# Recognition of RnfB by a helical minibinder

A proline set just after a cysteine marks a loop on subunit B of the RnfABCDGE type electron transport complex from a Gammaproteobacteria bacterium. This loop, neighbouring loops and a long, highly charged helix form the site for an 82-residue minibinder.

Target sequence: MADRPRRTGWSWCTSQLNPRLNSEITVSDIDQCLPQTQCTVCGFPGCLEYANALFNNETQINRCPPGGAVTLSSLANQLNHPEIPLADDCAPYAGRFVAEIIESECIGCTLCIDPCPVDAIVGASRQMHSILADDCTGCELCLNFCPVDCIVMVKHSDHQKGETWPEFLDSEVTRWRHLAARHRSRMQTQQESTDVAQREEIKQEIRKAVNRERTKRWKTKKRATRLSHSQTSSQ

Starting binder: SEERERLRREAKRELKEFMREFFRRFGYGAFQGEEEFRAMDEVMRDILEEFPFSEEERKEIKREAFKEVLEEYWEEQERRRQ

In silico complex, binder last:
Amino acid sequence: MADRPRRTGWSWCTSQLNPRLNSEITVSDIDQCLPQTQCTVCGFPGCLEYANALFNNETQINRCPPGGAVTLSSLANQLNHPEIPLADDCAPYAGRFVAEIIESECIGCTLCIDPCPVDAIVGASRQMHSILADDCTGCELCLNFCPVDCIVMVKHSDHQKGETWPEFLDSEVTRWRHLAARHRSRMQTQQESTDVAQREEIKQEIRKAVNRERTKRWKTKKRATRLSHSQTSSQ
Amino acid sequence: SEERERLRREAKRELKEFMREFFRRFGYGAFQGEEEFRAMDEVMRDILEEFPFSEEERKEIKREAFKEVLEEYWEEQERRRQ
Repeated sequence: MADRPRRTGWSWCTSQLNPRLNSEITVSDIDQCLPQTQCTVCGFPGCLEYANALFNNETQINRCPPGGAVTLSSLANQLNHPEIPLADDCAPYAGRFVAEIIESECIGCTLCIDPCPVDAIVGASRQMHSILADDCTGCELCLNFCPVDCIVMVKHSDHQKGETWPEFLDSEVTRWRHLAARHRSRMQTQQESTDVAQREEIKQEIRKAVNRERTKRWKTKKRATRLSHSQTSSQ
Repeated sequence: SEERERLRREAKRELKEFMREFFRRFGYGAFQGEEEFRAMDEVMRDILEEFPFSEEERKEIKREAFKEVLEEYWEEQERRRQ
């Protein structure tokens, strides 16, 4: 378990697991196999991080449902790995959707903006927000950050079949890769002014405060029950 | 009914008090992190479960409370900048 388990069980030489020994494959080469939807279904924060994990032999080639058989075959070829079925813990791809904000329900909270991995959501505080449909990958990440559930997924009605992926034009994938890189750069700029230890301390303080609030509310329910019984008994 | 309206006002008041305290203590921007947002949202769900409302009514109460607190927060932030 602690040694190099990603290579155990194969009858191949170790050169097939080492990109330097296997014709100078780069993380960029692996990332080119991915459709750039940035959906995190693979378990990584974005397509580049999944590509990097594959490069480092930290994950398997079967974790990208949006890329489907095309991505699987491309990754298998790049990494000299046999094809394997989609991982059981990856949700199957449900087809092409785009997010839409129900503007009458939007409260202008801005919480969905930074989670969009391609910066497709435009808006400002106190203004209702809009999604740039042409930039949306359908990843659904924004739904997790809407406190009022005003974001819905609608079927993508006018897509053409792509040359590489049946669901995506090559131009869309190229654009999503660029938008995702710009999003990462913007988020990195935000992080550069932050003390990592200080940010972790703030996260821990929030967890503690949430736990205290939940405990307080549980005790209040118990006290109300006891007060109800006590009031009945004392009369 | 008047009792149902009273409970609705009480639920909204409790949500607003919780959100005001958390936004005051940690700043609104801290809740742009997924774990931090989920943690806050779970407390709001716990609060609303103490009241006898449907899921759709809970969603509406939450939206109203959240909007009102955010308006207060942003107005205070603008006032401090001036």

All structures here are computed, and every outcome comes from comparing predicted interfaces, with nothing measured. Each design is made from and compared with the template, the best binder so far. Residues numbered above 100, such as that proline, P147, belong to the target, and lower numbers to the binder.

## F37V+D41K

Predicted affinity increases with F37V+D41K, and this design becomes the template. Both sites lie in the binder's helix 3. F37 touches target L111, F145 and P147, whereas the smaller valine keeps only F145. D41 has no steady partner, but lysine lies against P147, hydrogen-bonds to the C146 backbone and forms a salt bridge with D149. Offering a positive charge to this acidic residue probably helps, although the substitutions are not tested separately.

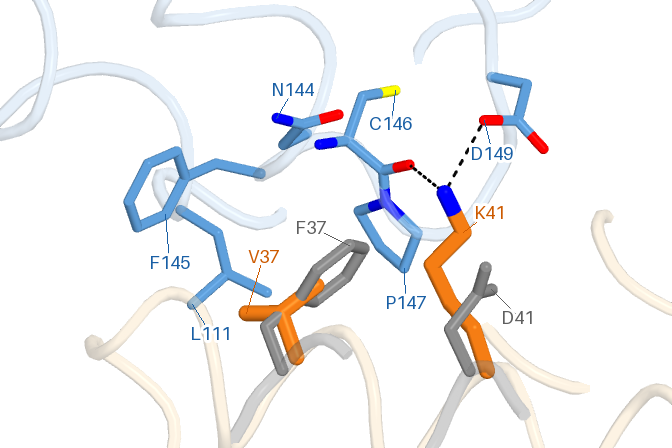
F37V and D41K near target F145, C146, P147 and D149, with old side chains gray, new ones orange and target residues blue. Only one of the repeated predictions is pictured each time, with dashes for its possible hydrogen bonds; a bond that most other predictions lack is treated as absent in the text.

## F26P+K41E+L70I+E78Y

F26P+K41E+L70I+E78Y is predicted to bind far worse. No reliable pose emerges, so the new contacts cannot be read. Proline may disrupt helix 1 where F26 meets target E205, I206 and A209, and glutamate reverses the charge facing D149. L70I and E78Y, in helix 4, may also contribute.

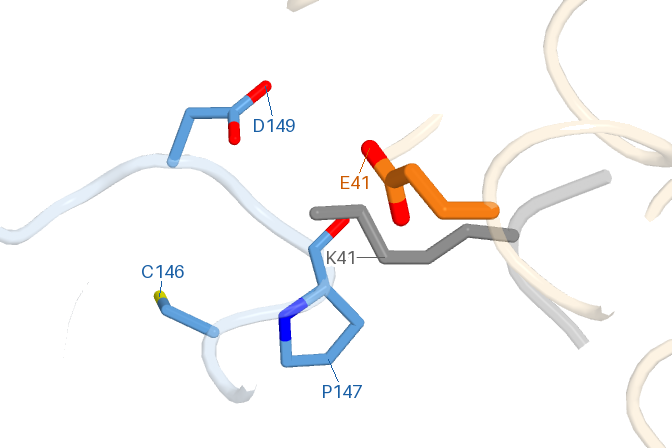
K41E with target C146, P147 and D149.

## Y28R+Q32A+E50R

Y28R+Q32A+E50R is a poorer predicted binder. In helix 2, Y28 rests on target C109 and L111 and hydrogen-bonds to the C109 backbone, while arginine finds no steady contact. R50 gives up the glutamate's salt bridge with R217 and touches T220 instead. Position 32 is peripheral before and after. The pose shifts, plausibly because anchors on both loop and helix are lost.

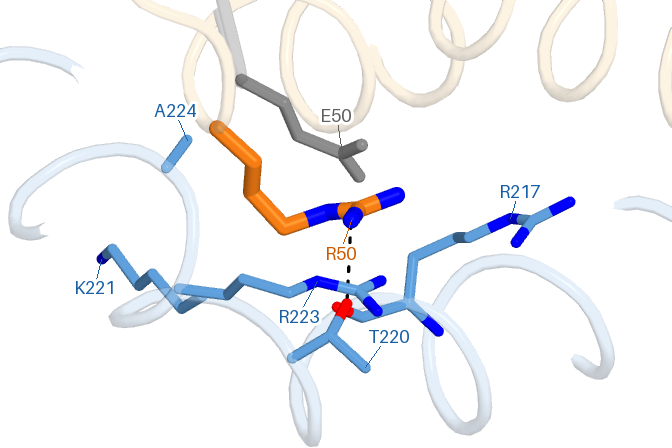
E50R near target R217, T220 and K221.

## F22Y+E34D+E36K

Predicted affinity decreases sharply with F22Y+E34D+E36K. Tyrosine loses the hold of F22 on target A209 and V210, a nonpolar patch that may not suit a hydroxyl. The shorter D34 keeps F145 but no longer hydrogen-bonds to N144. K36 leaves K203 and I206 for I202, perhaps repelled by the target lysine.

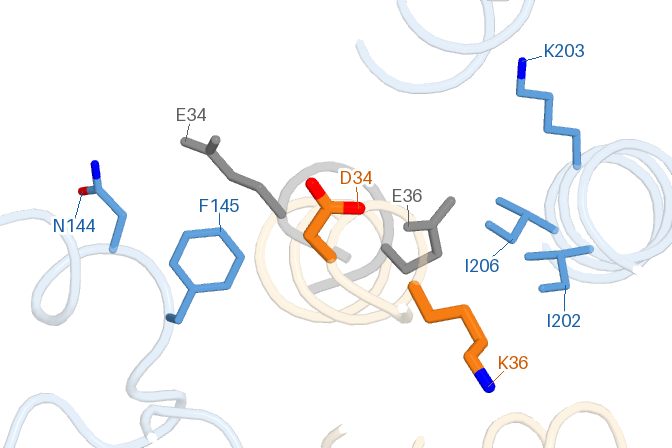
E36K and E34D near target N144, F145, I202, K203 and I206.

## F31L+Q32R+K62R

F31L+Q32R+K62R is expected to be a stronger binder and is the new template. Position 31 moves from target I206 to L111. Where glutamine only grazes the surface, the longer R32 lies along L111 and hydrogen-bonds to T110, including its backbone. R62 keeps the lysine's salt bridge with D149 but drops its hydrogen bond to the P147 backbone. A closer fit of helix 2 to the loop is a plausible source of the gain.

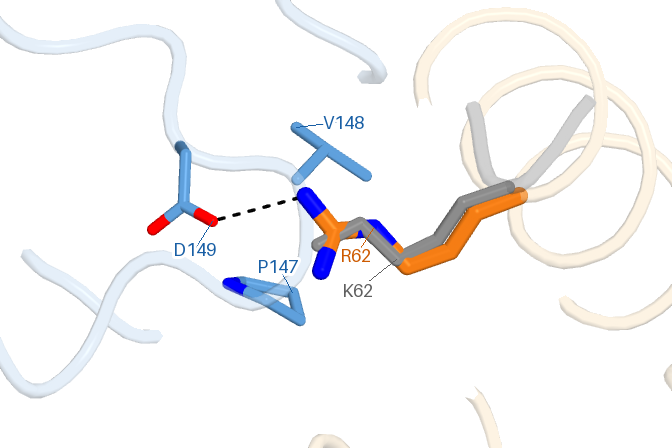
K62R beside target P147, V148 and D149.

## G33Y+E75Y

Predicted affinity is essentially unchanged by G33Y+E75Y, and the template stays. In a binder loop, Y33 reaches target R199, whereas glycine only brushes F145. Position 75 remains at the fringe of R126. Binder E35 gains a salt bridge with K203 while R32 loses a hydrogen bond to T110, so gains and losses may cancel.

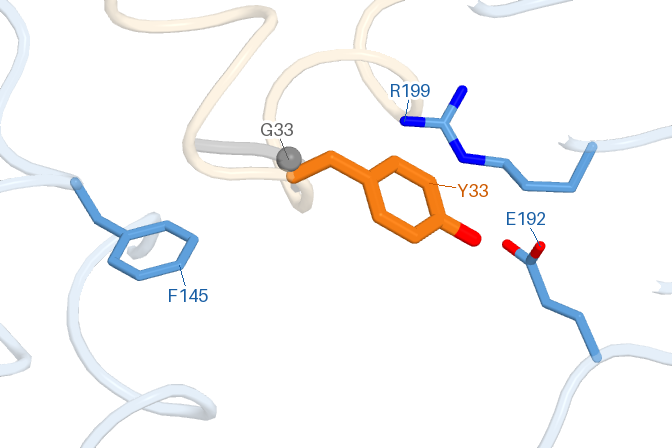
G33Y with target F145, E192 and R199.

## V37K+R62K

V37K+R62K is predicted to bind much worse. K37 still touches target F145 and K62 still pairs with D149, but binder K41 loses C146 and P147, and E34 its packing against N144. Since earlier templates tolerate K62, the likelier cause is a charge placed on a hydrophobic patch at position 37.

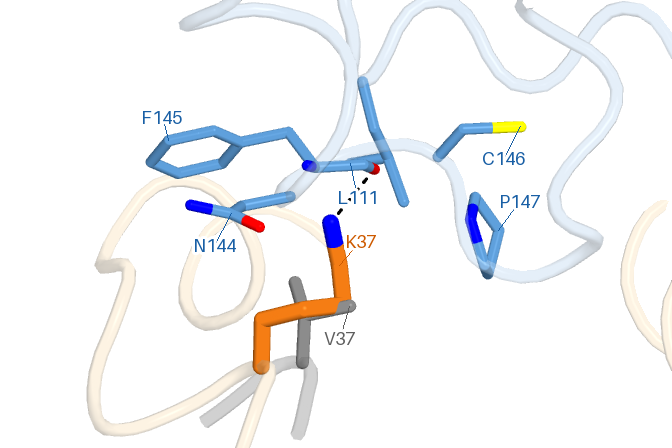
V37K near target L111, F145 and P147.

## L31Y+E42M+F66H+L70K

L31Y+E42M+F66H+L70K is a far poorer predicted binder. Y31 stays on target L111, and M42 touches R214 without the former salt bridge. H66 keeps I107 and P147 and adds V148, while K70 trades C109 for a hydrogen bond to the I107 backbone. Binder Y28 also loses its hydrogen bond to C109. Polar replacements for F66 and L70 may cover this nonpolar surface poorly, even though they still reach it.

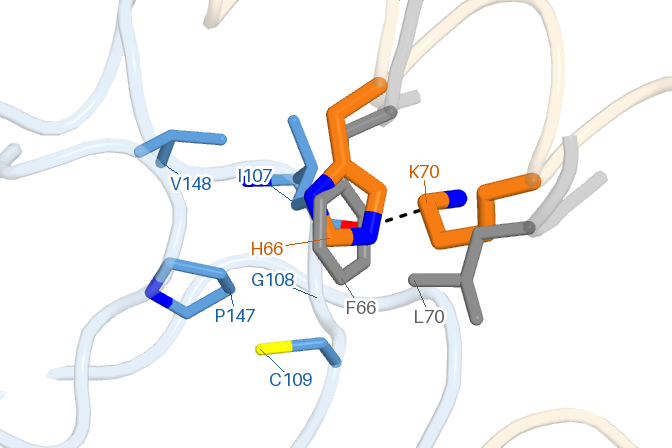
F66H and L70K near target I107, C109, P147 and V148.

## E42Q+R62Q

E42Q+R62Q is predicted to bind about as well as the template, which is retained. Q42 replaces a salt bridge to target R214 with a hydrogen bond. Q62 gives up the salt bridge to D149 and bonds to the P147 backbone. Neither charge appears essential, perhaps because binder D46 and K41 serve the same partners.

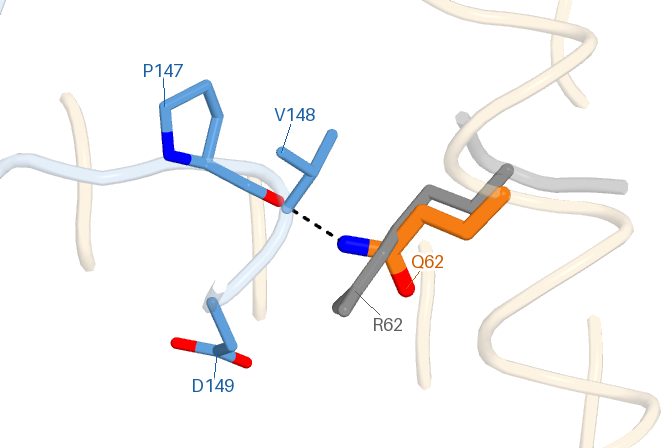
R62Q beside target P147, V148 and D149.

## A30D+D46Y

With A30D+D46Y, predicted affinity decreases. Alanine scarcely reaches target I206, whereas D30 pairs with R199 and touches I202. Y46 hydrogen-bonds to R214 in place of the aspartate's salt bridge. Elsewhere, binder F18 and A39 lose contact with E213 and V210. The new charge pair seems not to repay this looser fit along the target helix.

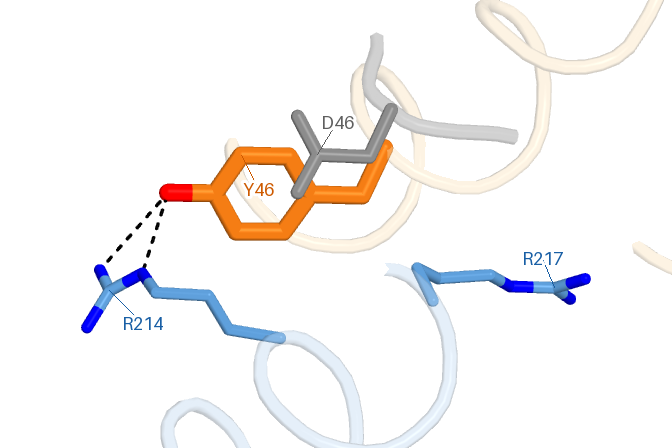
D46Y near target R214 and R217.

## Y28G+K41R+I47F

Y28G+K41R+I47F is expected to be a much weaker binder. Glycine leaves target C109 and L111 without the ring's cover. Arginine keeps the positive charge at position 41 and the P147 contact, yet bonds to the N144 backbone instead of C146 and D149. F47 adds T220 to the isoleucine's contact with R217. The pose shifts, and new contacts farther along the target helix apparently cannot replace those on the loops.

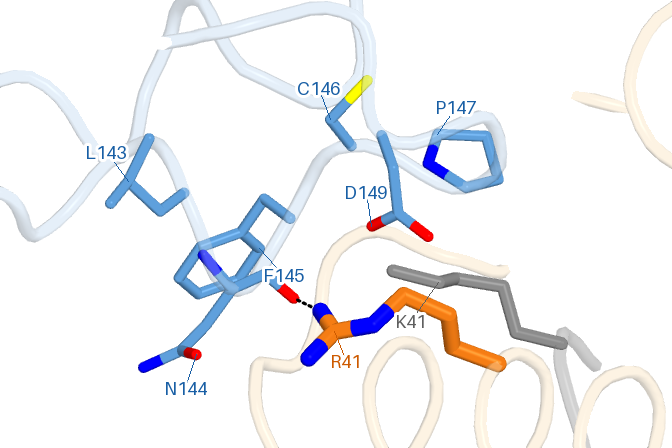
K41R near target N144, C146, P147 and D149.

## F22W+E35D+E71R+E78N

F22W+E35D+E71R+E78N is predicted to bind worse. The larger W22 adds target V210 to its contact with I206, but the shorter D35 loses the salt bridge to R207. Both E71 and E78 pair with R126 in the template. Now R71 brings a like charge close and N78 makes no steady contact. These electrostatic losses probably outweigh the extra packing.

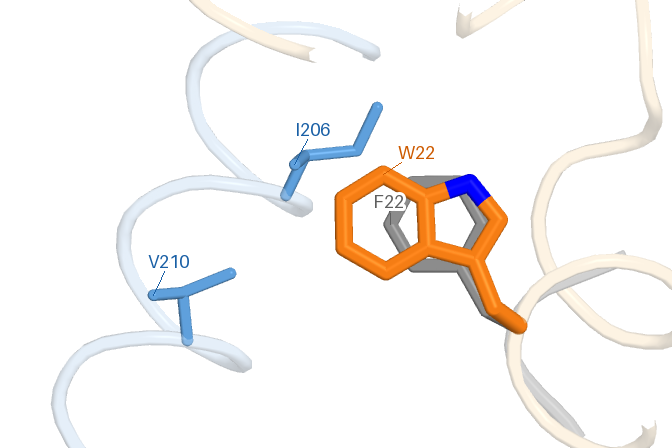
F22W with target I206 and V210.

## K41M+V43E+W74E

Predicted affinity falls steeply with K41M+V43E+W74E. Methionine lies against target C146 and P147 but offers neither the lysine's hydrogen bond nor its charge. V43 fits against V210, E213 and R214, whereas glutamate hardly meets the helix. E74 hydrogen-bonds to S125 and touches R126 but abandons the tryptophan's contacts with G108 and C109. Any of these losses could matter.

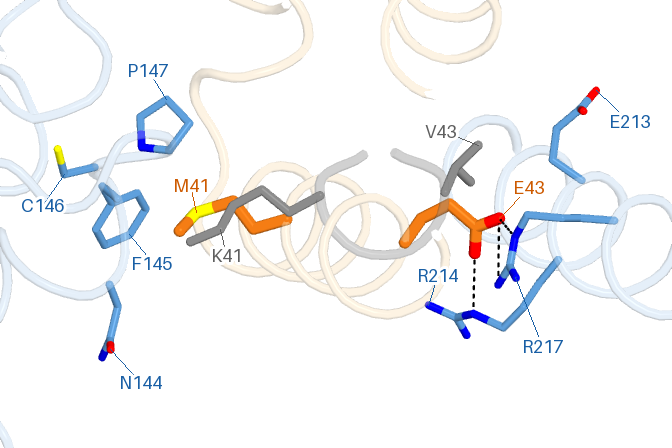
K41M and V43E near target C146, P147, E213 and R214.

## L31F+K41A+E42Q+K67M

L31F+K41A+E42Q+K67M is a much poorer predicted binder. Alanine loses the lysine's contacts with target C146, P147 and D149, and F31 only skims L111. Q42 touches R214 without a salt bridge, and M67 stays on I107. Earlier designs tolerate F31 and Q42, which points to K41A without proving it.

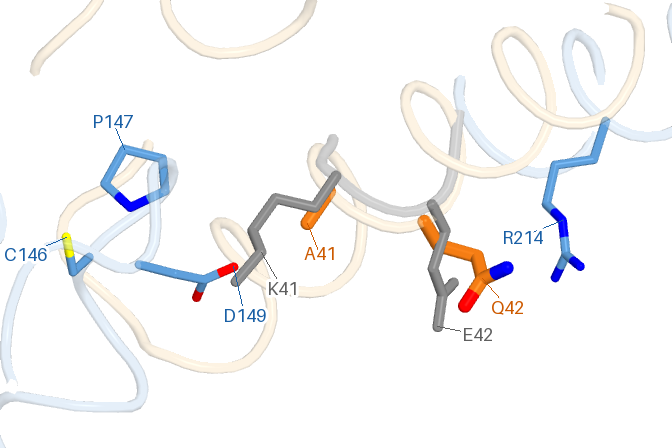
K41A and E42Q with target C146, P147, D149 and R214.

## F26I+E78S

F26I+E78S is expected to be a weaker binder. Isoleucine keeps target E205 and I206 but misses A209, which the ring reaches. Serine forfeits the salt bridge with R126. Binder R32 exchanges a hydrogen bond to T110 for a salt bridge with D114. Reduced helix coverage, the lost acid or both may be responsible.

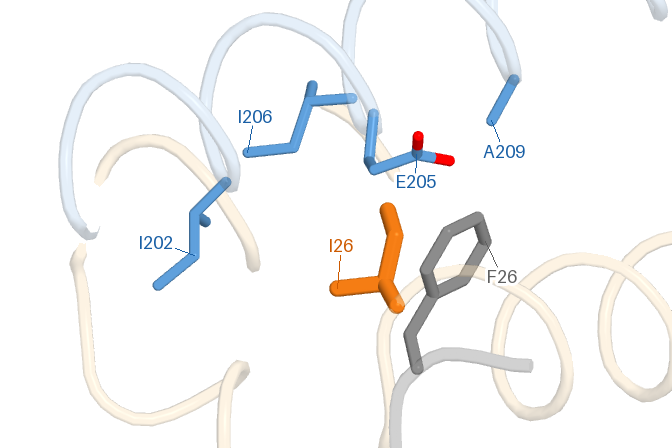
F26I near target E205, I206 and A209.

## K41E+R63Q

Predicted affinity decreases greatly with K41E+R63Q. E41 loses the lysine's contacts and puts a negative charge near target D149. Q63 gives up the arginine's contact with I107 but hydrogen-bonds to E105 and the V148 backbone. Charge repulsion at position 41 is the more natural explanation, though R63Q may share the cost.

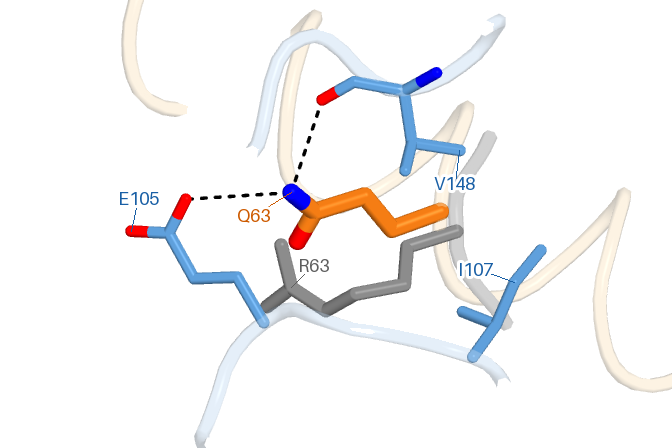
R63Q near target E105, I107 and V148.

## Y28F+R38Q+E42A+E71W

Y28F+R38Q+E42A+E71W is predicted to bind better and replaces the template. F28 stays on target C109 and L111 without the tyrosine's hydrogen bond, suggesting that the ring is what counts. R38 has no steady partner, whereas Q38 bonds to the N144 backbone. A42 touches R214 with no salt bridge. W71 trades its salt bridge with R126 for packing and a hydrogen bond to the I107 backbone, and binder V37 now reaches P147. The new loop contacts may explain the gain, but none is isolated.

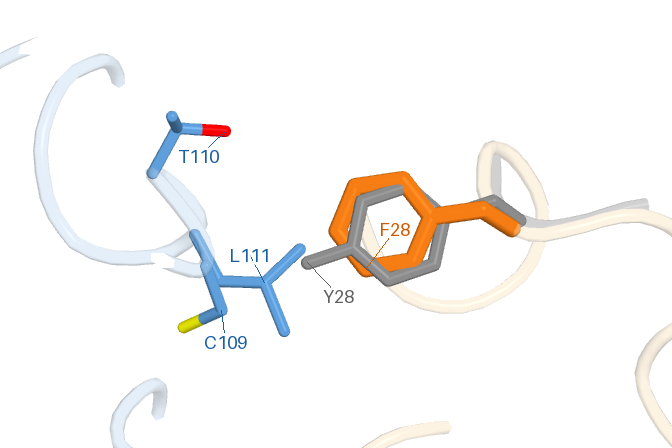
Y28F beside target C109, T110 and L111.

## What the target asks of a binder

The best design carries Y28F+F31L+Q32R+F37V+R38Q+D41K+E42A+K62R+E71W. Its modelled interface is confident, and it is predicted to bind far better than the starting binder.

Final binder: SEERERLRREAKRELKEFMREFFRRFGFGALRGEEEVQAMKAVMRDILEEFPFSEEERKEIRREAFKEVLWEYWEEQERRRQ

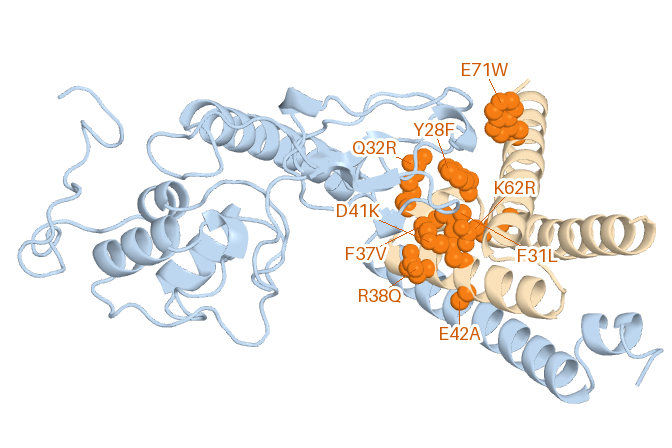
The final complex, with the target pale blue, the binder pale orange and side chains that differ from the start as orange spheres.

Because substitutions come in groups, preferences at single positions are inferences. The predictions favor lysine at binder position 41, across target P147 and paired with D149. Every design that replaces it, even with arginine, fares much worse.

On the loops, they favor nonpolar cover: an aromatic ring at 28 and leucine at 31 by L111, valine at 37 on F145, F66 and L70 over I107 and C109, and W74 by G108. Hydrogen bonds from R32, E34, Q38 and W71 border this surface.

Along the target helix, they favor hydrophobic F22, F26 and V43, with acids at 35, 46 and 50 facing arginines. An acid at 78 likewise suits R126, while the charges at 42 and 62 appear dispensable.

The changes to avoid are an acid at 41, a positive charge at 36, 50 or 71 beside basic target residues, charged replacements for the nonpolar contacts, loss of the ring at 28, and proline at 26.